Q: The target is a DUF6514 family protein from Oscillospiraceae, possibly a single domain of it: MRKWLVGEARCRASQARYYLLEEGPEEDGPSYGVQIELEGEEAAVRDLSPSRERVEDLAEALVRGAVTPVSLRDIVDDWLLG

The starting design is a 90-residue minibinder: MDEILEKIFKFLRDGDEEKAEELFLELLREKKKELVKFYGIVISEEDAEDIAIEGFERAWRYFKDFNFEDERDVYGFYFVIVERLFIKLQ

Modelled complex:
Amino acid sequence: MRKWLVGEARCRASQARYYLLEEGPEEDGPSYGVQIELEGEEAAVRDLSPSRERVEDLAEALVRGAVTPVSLRDIVDDWLLG
Amino acid sequence: MDEILEKIFKFLRDGDEEKAEELFLELLREKKKELVKFYGIVISEEDAEDIAIEGFERAWRYFKDFNFEDERDVYGFYFVIVERLFIKLQ
Repeated sequence: MRKWLVGEARCRASQARYYLLEEGPEEDGPSYGVQIELEGEEAAVRDLSPSRERVEDLAEALVRGAVTPVSLRDIVDDWLLG
Repeated sequence: MDEILEKIFKFLRDGDEEKAEELFLELLREKKKELVKFYGIVISEEDAEDIAIEGFERAWRYFKDFNFEDERDVYGFYFVIVERLFIKLQ
């Protein structure tokens, strides 16, 4: 698994960090996820899509929104529904 | 947990969903104005208002099922939902 820093956003009195996660190679190629780190809190959702572009776009939106770890799963659930 | 969020959940527990939603709207009032102003430049004020309203409705639906502890959890969530609705509109 590989992890790239996509961006940072100020949140509260700290910096939130947003990552793209890559799983693979697998039978069907790599799969991508997202991770947020903030003040010792962490949330990650793995294997969202084989499309790096789609998942990277999601991660960048998380940066722009200064999304917190608590909110990640719900944003992903909405994102998956389209 | 923020005091405003505790109040909203208290009203929900007491069955006063109307009051709970009023407080939730007040919590997001300034952020909604920001988003309508921002997107209204790119599309139209009418369309920007529409996605901000739909985003609020989605945020409210998710909020009732969640353990949000800080108002910033809600702001980031709301922002991303509205942005996704904007992208769909394109």

Where do the two meet?

A: The site is mostly helical. The target offers nonpolar surface at Val70, Ile75 and Trp79, positive charges at Arg12 and Arg64, and negative charges at Asp74 and Asp78. The binder faces it with helix 4, part of helix 3 and the loop between them. All structures and outcomes here are computational estimates, and none has been measured.

Q: What does Asp73→Tyr do in the binder's helix 4?

A: It ranks worse than the start, which remains the running best. Asp73 forms a salt bridge with target Arg12, hydrogen-bonds to target Thr68 and rests against target Val70. The mutant cannot be placed reliably, so its contacts are unknown, but a bulky neutral ring seems a poor substitute.

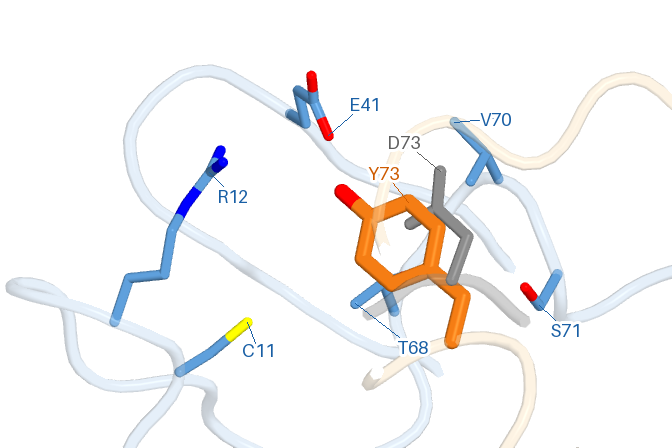
Binder Asp73→Tyr, with the old side chain gray, the new one orange, and target residues including Arg12, Thr68 and Val70 blue. Dashes in these pictures mark polar contacts in a single prediction; the text counts only contacts that most of the models share.

Q: And Arg84→Leu, farther along that helix?

A: This is predicted to be harmless, though without benefit, and is not kept. Arginine's salt bridge and hydrogen bond to target Asp78 disappear, while leucine keeps the contact with target Trp79 and reaches target Leu58. Binder Val80 also gains contacts, so nonpolar packing may offset the lost polar interactions.

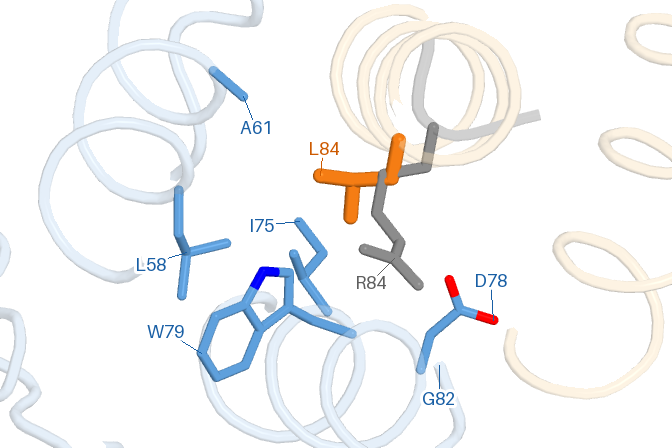
Binder Arg84→Leu with target Leu58, Asp78 and Trp79.

Q: How does Asp73→Leu fare?

A: The mutant ranks lower and is dropped. Its position on the target is uncertain. Leucine branches much as aspartate does, but its side chain can neither pair with target Arg12 nor hydrogen-bond to target Thr68, which may explain the loss.

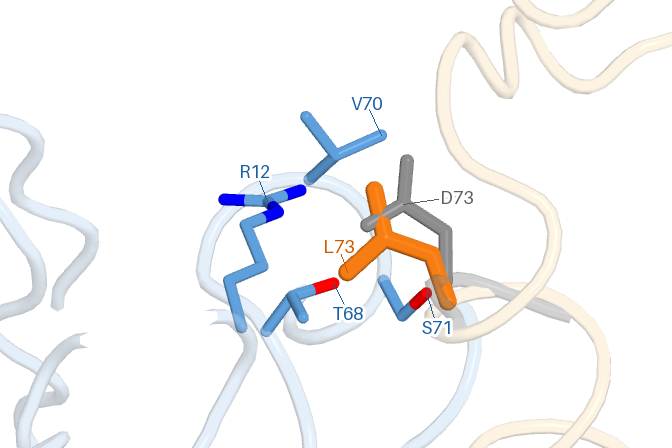
Binder Asp73→Leu, overlaid on the earlier design's pose, with target Arg12, Thr68, Val70 and Ser71.

Q: What about Asp70→Asn in the binder's loop?

A: It is predicted to destabilize the complex, so aspartate stays. Asp70 makes another salt bridge with target Arg12. No dependable arrangement emerges for the mutant, but since asparagine is nearly the same size, the missing charge is the likely cause.

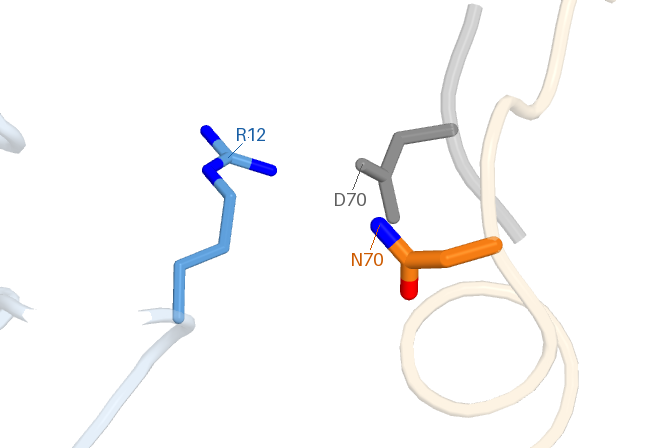
Binder Asp70→Asn with target Arg12.

Q: What happens with Gly76→Leu in helix 4?

A: That ranks worse, and glycine remains. Gly76 only grazes target Gly65, Val67 and Ile75. The mutant's placement is unresolved, though one plausible reading is that the helix passes too close to the target here to fit leucine.

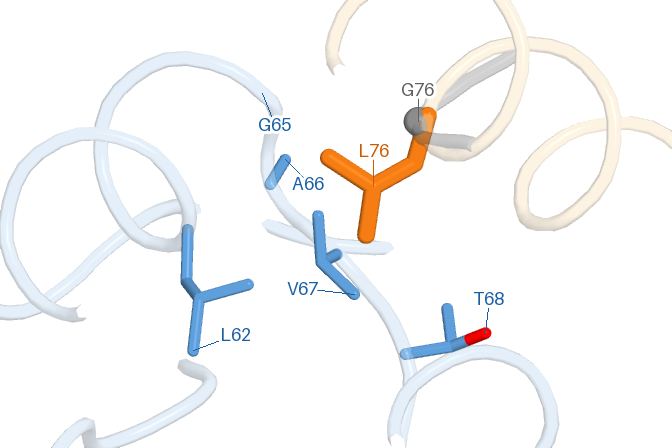
Binder Gly76→Leu, overlaid on the earlier design's pose, with target Gly65, Ala66 and Val67.

Q: And Phe66→Tyr in the loop?

A: The mutation is predicted to be harmful and is left out. Phe66 lies against target Asp74. Tyrosine adds only a hydroxyl, and without a trustworthy model of the mutant complex, the contacts cannot explain the penalty.

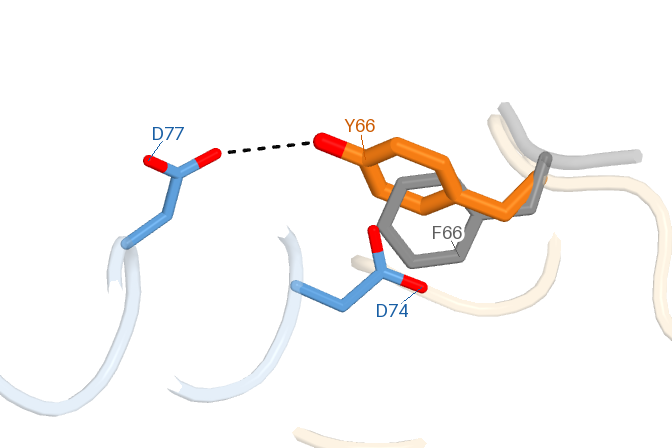
Binder Phe66→Tyr with target Asp74 and Asp77.

Q: What does the same exchange do nearby, as Phe68→Tyr?

A: It ranks better and becomes the running best. Phenylalanine sits against target Val70 and Ser71. Tyrosine keeps the Ser71 contact, loses that with Val70 and adds a hydrogen bond to target Asp74, whose carboxylate is a natural partner for a hydroxyl. That bond probably supplies the gain. Meanwhile, binder Tyr62 trades a hydrogen bond to target Asp78 for packing against target Asp74.

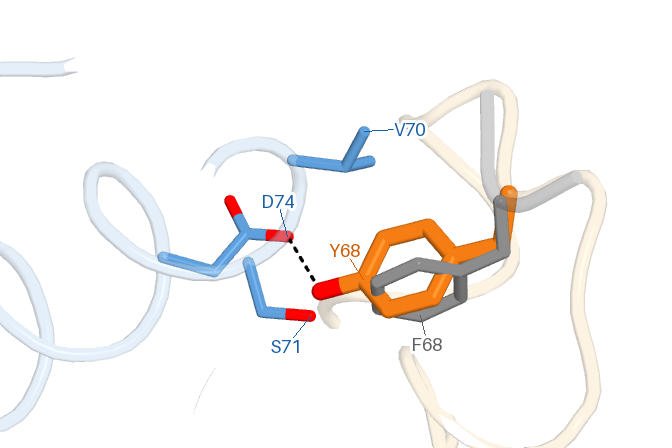
Binder Phe68→Tyr with target Val70, Ser71 and Asp74.

Q: With Tyr68 in place, how does Lys88→Gln do near the end of helix 4?

A: It ranks below the running best, so lysine is retained. Lys88 hydrogen-bonds to the backbone of target Gly82, which glutamine hardly reaches, and binder Arg84 also loses its bond to the backbone of target Asp78. Lysine's length and positive charge may suit this spot at the target's C-terminus.

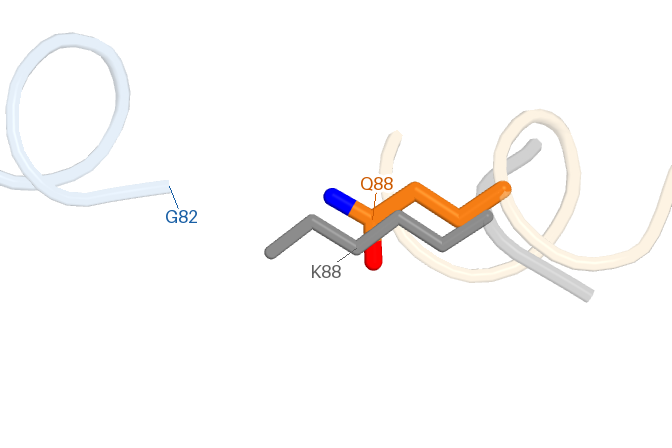
Binder Lys88→Gln with target Gly82.

Q: What is the effect of Asp73→Ala?

A: Alanine is predicted to be harmful and is not adopted. The backbone hydrogen bond with target Ser71 survives, but the interactions with target Arg12, Thr68 and Val70 all go. The backbone contact alone appears insufficient.

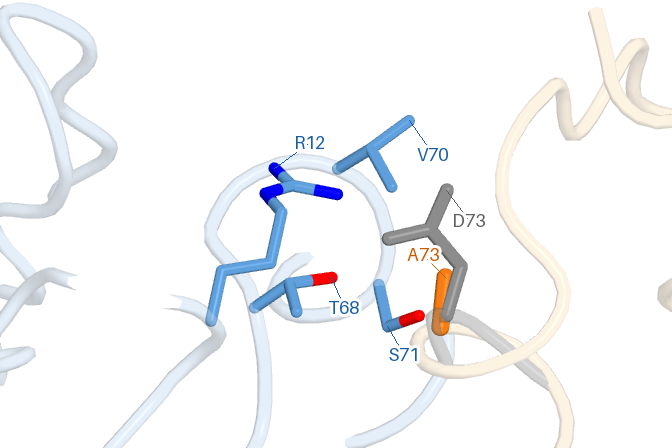
Binder Asp73→Ala with target Arg12, Thr68, Val70 and Ser71.

Q: How about Phe66→Ser in the loop?

A: This mutant ranks far higher and takes over as the running best. Phe66, by now lying against target Val70, gives way to a serine that just brushes target Asp74, while binder Ile81 gains contact with target Asp78. Those changes hardly account for so large an effect. Since tyrosine ranks worse here, the loop may settle more easily without a bulky ring.

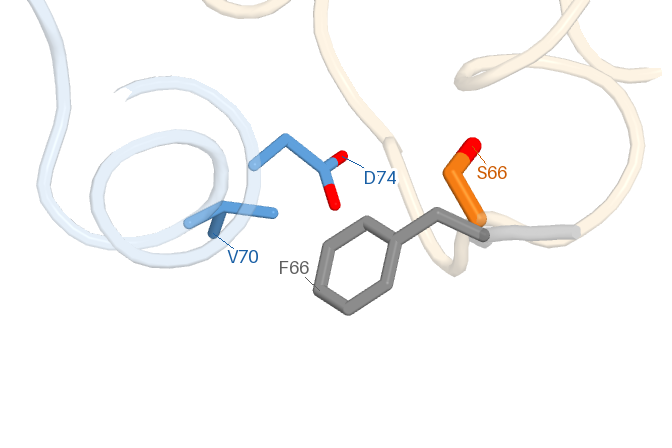
Binder Phe66→Ser with target Val70 and Asp74.

Q: On the binder carrying Ser66 and Tyr68, what does Arg84→Lys do?

A: The ranking is essentially unchanged, and arginine stays. Lysine preserves both the salt bridge with target Asp78 and the hydrogen bond to its backbone. Contact with target Trp79 is lost, perhaps balanced by new packing of binder Val80 against target Ala61 and binder Lys88 against target Gly82.

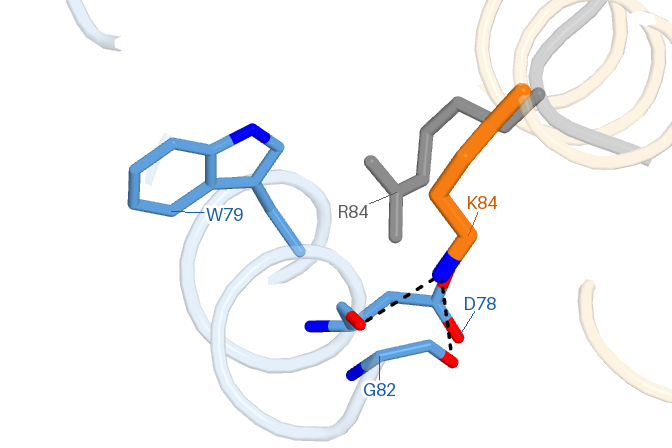
Binder Arg84→Lys with target Asp78, Trp79 and Gly82.

Q: And Val80→Met, in the middle of helix 4?

A: It is predicted to destabilize the complex greatly and is discarded. Val80 nestles against target Ile75, whereas the mutant has no reliable docking position. Both side chains are nonpolar, so methionine's extra length is the likelier problem.

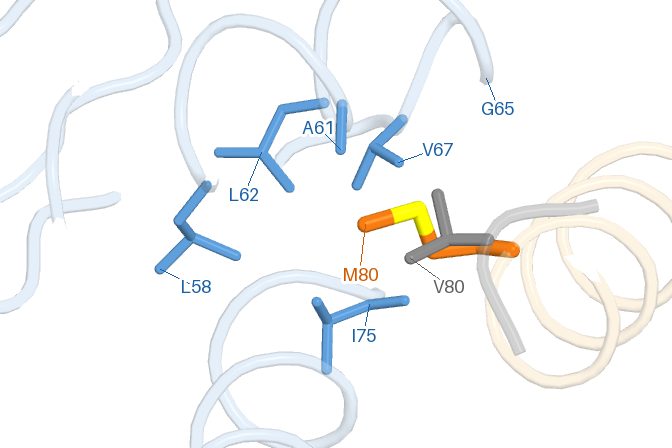
Binder Val80→Met with target Ala61, Val67 and Ile75.

Q: Where does Asp73→Ser rank?

A: It ranks lower, leaving aspartate in place. In the running best, Asp73 hydrogen-bonds to target Thr68 and touches target Val70, with no salt bridge modelled. Serine keeps the hydrogen bond but loses the packing, and binder Ile81 parts from target Asp78. Taken with the other replacements, this suggests that aspartate's combination of size and polarity matters.

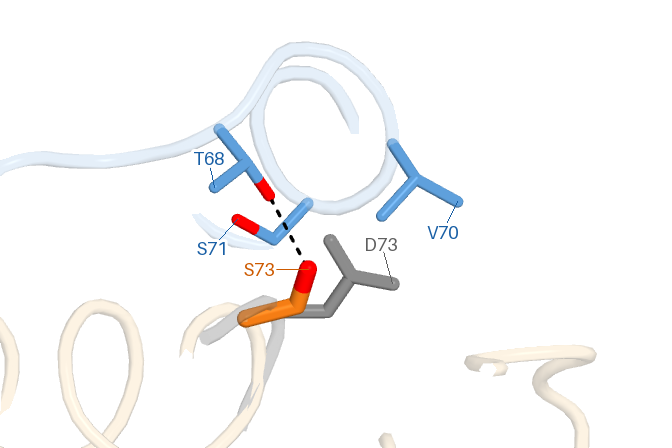
Binder Asp73→Ser with target Thr68, Val70 and Ser71.

Q: What comes of Gly76→Gln?

A: The mutant ranks far worse and is set aside. Glycine only skims the target, while glutamine presses against target Ala66 and hydrogen-bonds to its backbone. Other contacts appear too, but binder Ile81 loses its packing against target Asp78, and binder Arg84 its bond to that residue's backbone. As with leucine, a side chain here may disturb how the helix sits, outweighing any added contacts.

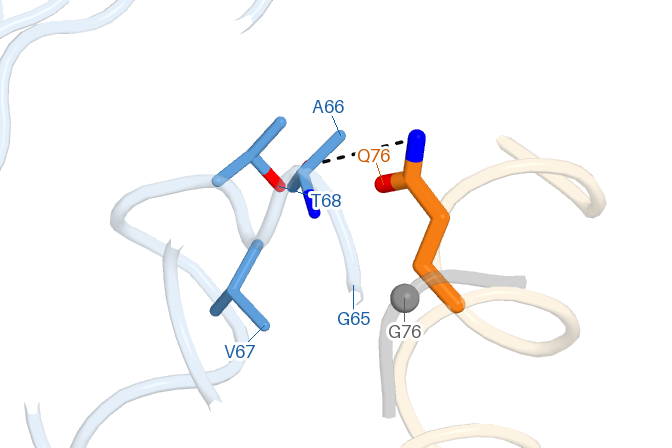
Binder Gly76→Gln with target Gly65, Ala66, Val67 and Thr68.

Q: What about Arg72→Pro, near the start of helix 4?

A: This is predicted to be very harmful, so it is not kept. Arg72 lies against target Arg12 despite their like charges. Proline makes only glancing contact with target Val70, the salt bridge from binder Asp70 to target Arg12 breaks, and binder Tyr68 leaves target Ser71. Proline's constrained backbone may reshape the adjoining loop, costing more than any relief from repulsion.

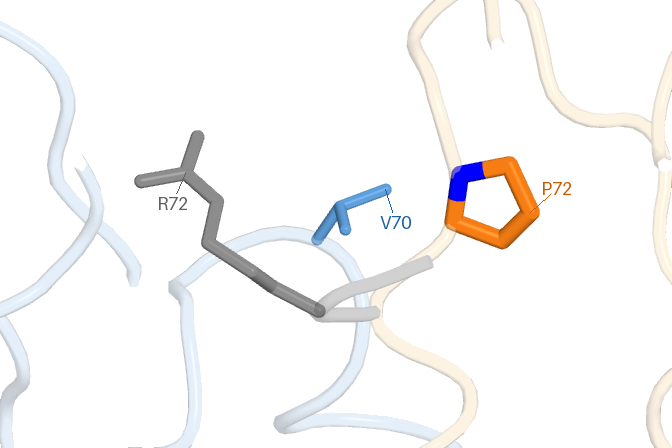
Binder Arg72→Pro, with the old binder overlaid on the new pose, beside target Val70.

Q: How does Phe77→Leu fare in the same helix?

A: It is predicted to stabilize the complex and joins the running best. Leucine meets target Asp74 and Ile75 just as phenylalanine does. Around it, binder Tyr62 gains a hydrogen bond to target Asp78 and binder Val80 reaches target Ala61, although binder Ile81 loses its contact. The smaller nonpolar side chain may let its neighbours fit more closely.

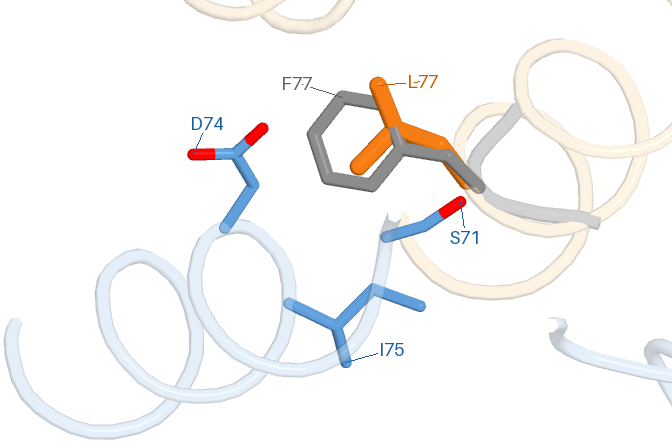
Binder Phe77→Leu with target Ser71, Asp74 and Ile75.

Q: With Leu77 added, what does Arg58→Met do in helix 3?

A: It ranks about level, and the running best is unchanged. Arginine's salt bridge with target Asp78 is lost, and methionine scarcely meets target Asp78 or Leu81. Among other shifts, binder Arg72 pairs with target Glu39, and binder Ile81 and Arg84 settle against target Asp78, which may compensate.

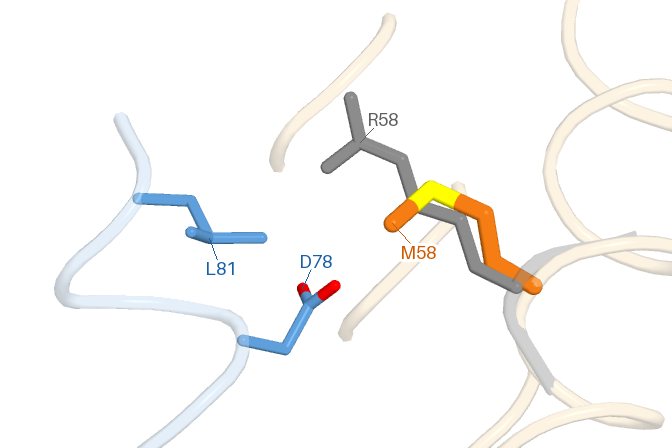
Binder Arg58→Met with target Asp78 and Leu81.

Q: And Tyr62→Gln, one turn along?

A: Glutamine ranks worse, so tyrosine stays. Tyr62 lies across target Asp74 and Asp78, hydrogen-bonding to both the side chain and backbone of the latter. Glutamine retains only the Asp74 contact. Although polar, it probably lacks the reach and rigid surface needed to engage both.

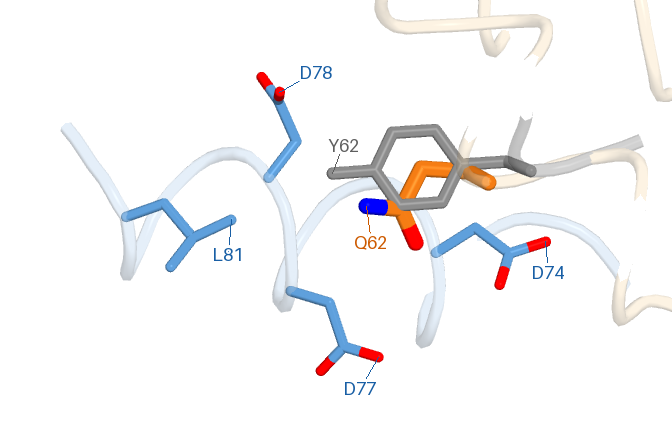
Binder Tyr62→Gln with target Asp74, Asp77, Asp78 and Leu81.

Q: Which design is best overall?

A: The binder carrying Phe66→Ser, Phe68→Tyr and Phe77→Leu, which ranks far better than the start and has a confidently predicted interface: MDEILEKIFKFLRDGDEEKAEELFLELLREKKKELVKFYGIVISEEDAEDIAIEGFERAWRYFKDSNYEDERDVYGLYFVIVERLFIKLQ

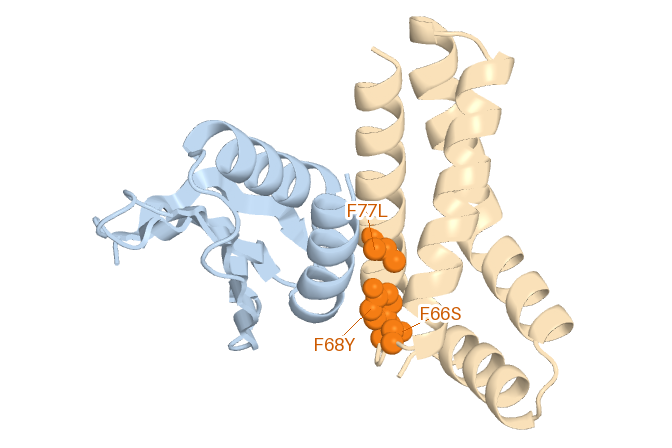
The final complex, with the target pale blue, the binder pale orange and the side chains that differ from the start as orange spheres.

Q: What does this target want from a binder?

A: The predictions favor a closely seated helix with compact nonpolar side chains: binder Leu77 and Val80 against target Ile75, with glycine at binder position 76. Alongside, binder Phe79 and Glu83 engage target Arg64, though no mutant tests them.

Around that centre, they favor well-matched polar groups. Binder Asp70 supplies a negative charge for target Arg12, and binder Asp73 fits against target Thr68 and Val70. Binder Tyr62 and Tyr68 combine ring packing with hydrogen bonds to target Asp78 and Asp74, respectively, while binder Lys88 reaches the backbone of target Gly82. Binder position 66 does best with the small serine. Positions 58 and 84 are more forgiving, each giving up its salt bridge at no clear predicted cost.

On the binder, the predictions argue against an aromatic ring at 66, loss of the charge at 70, proline at 72, replacement of Asp73, bulk at 76, a long side chain such as methionine at 80, and glutamine at 62 or 88.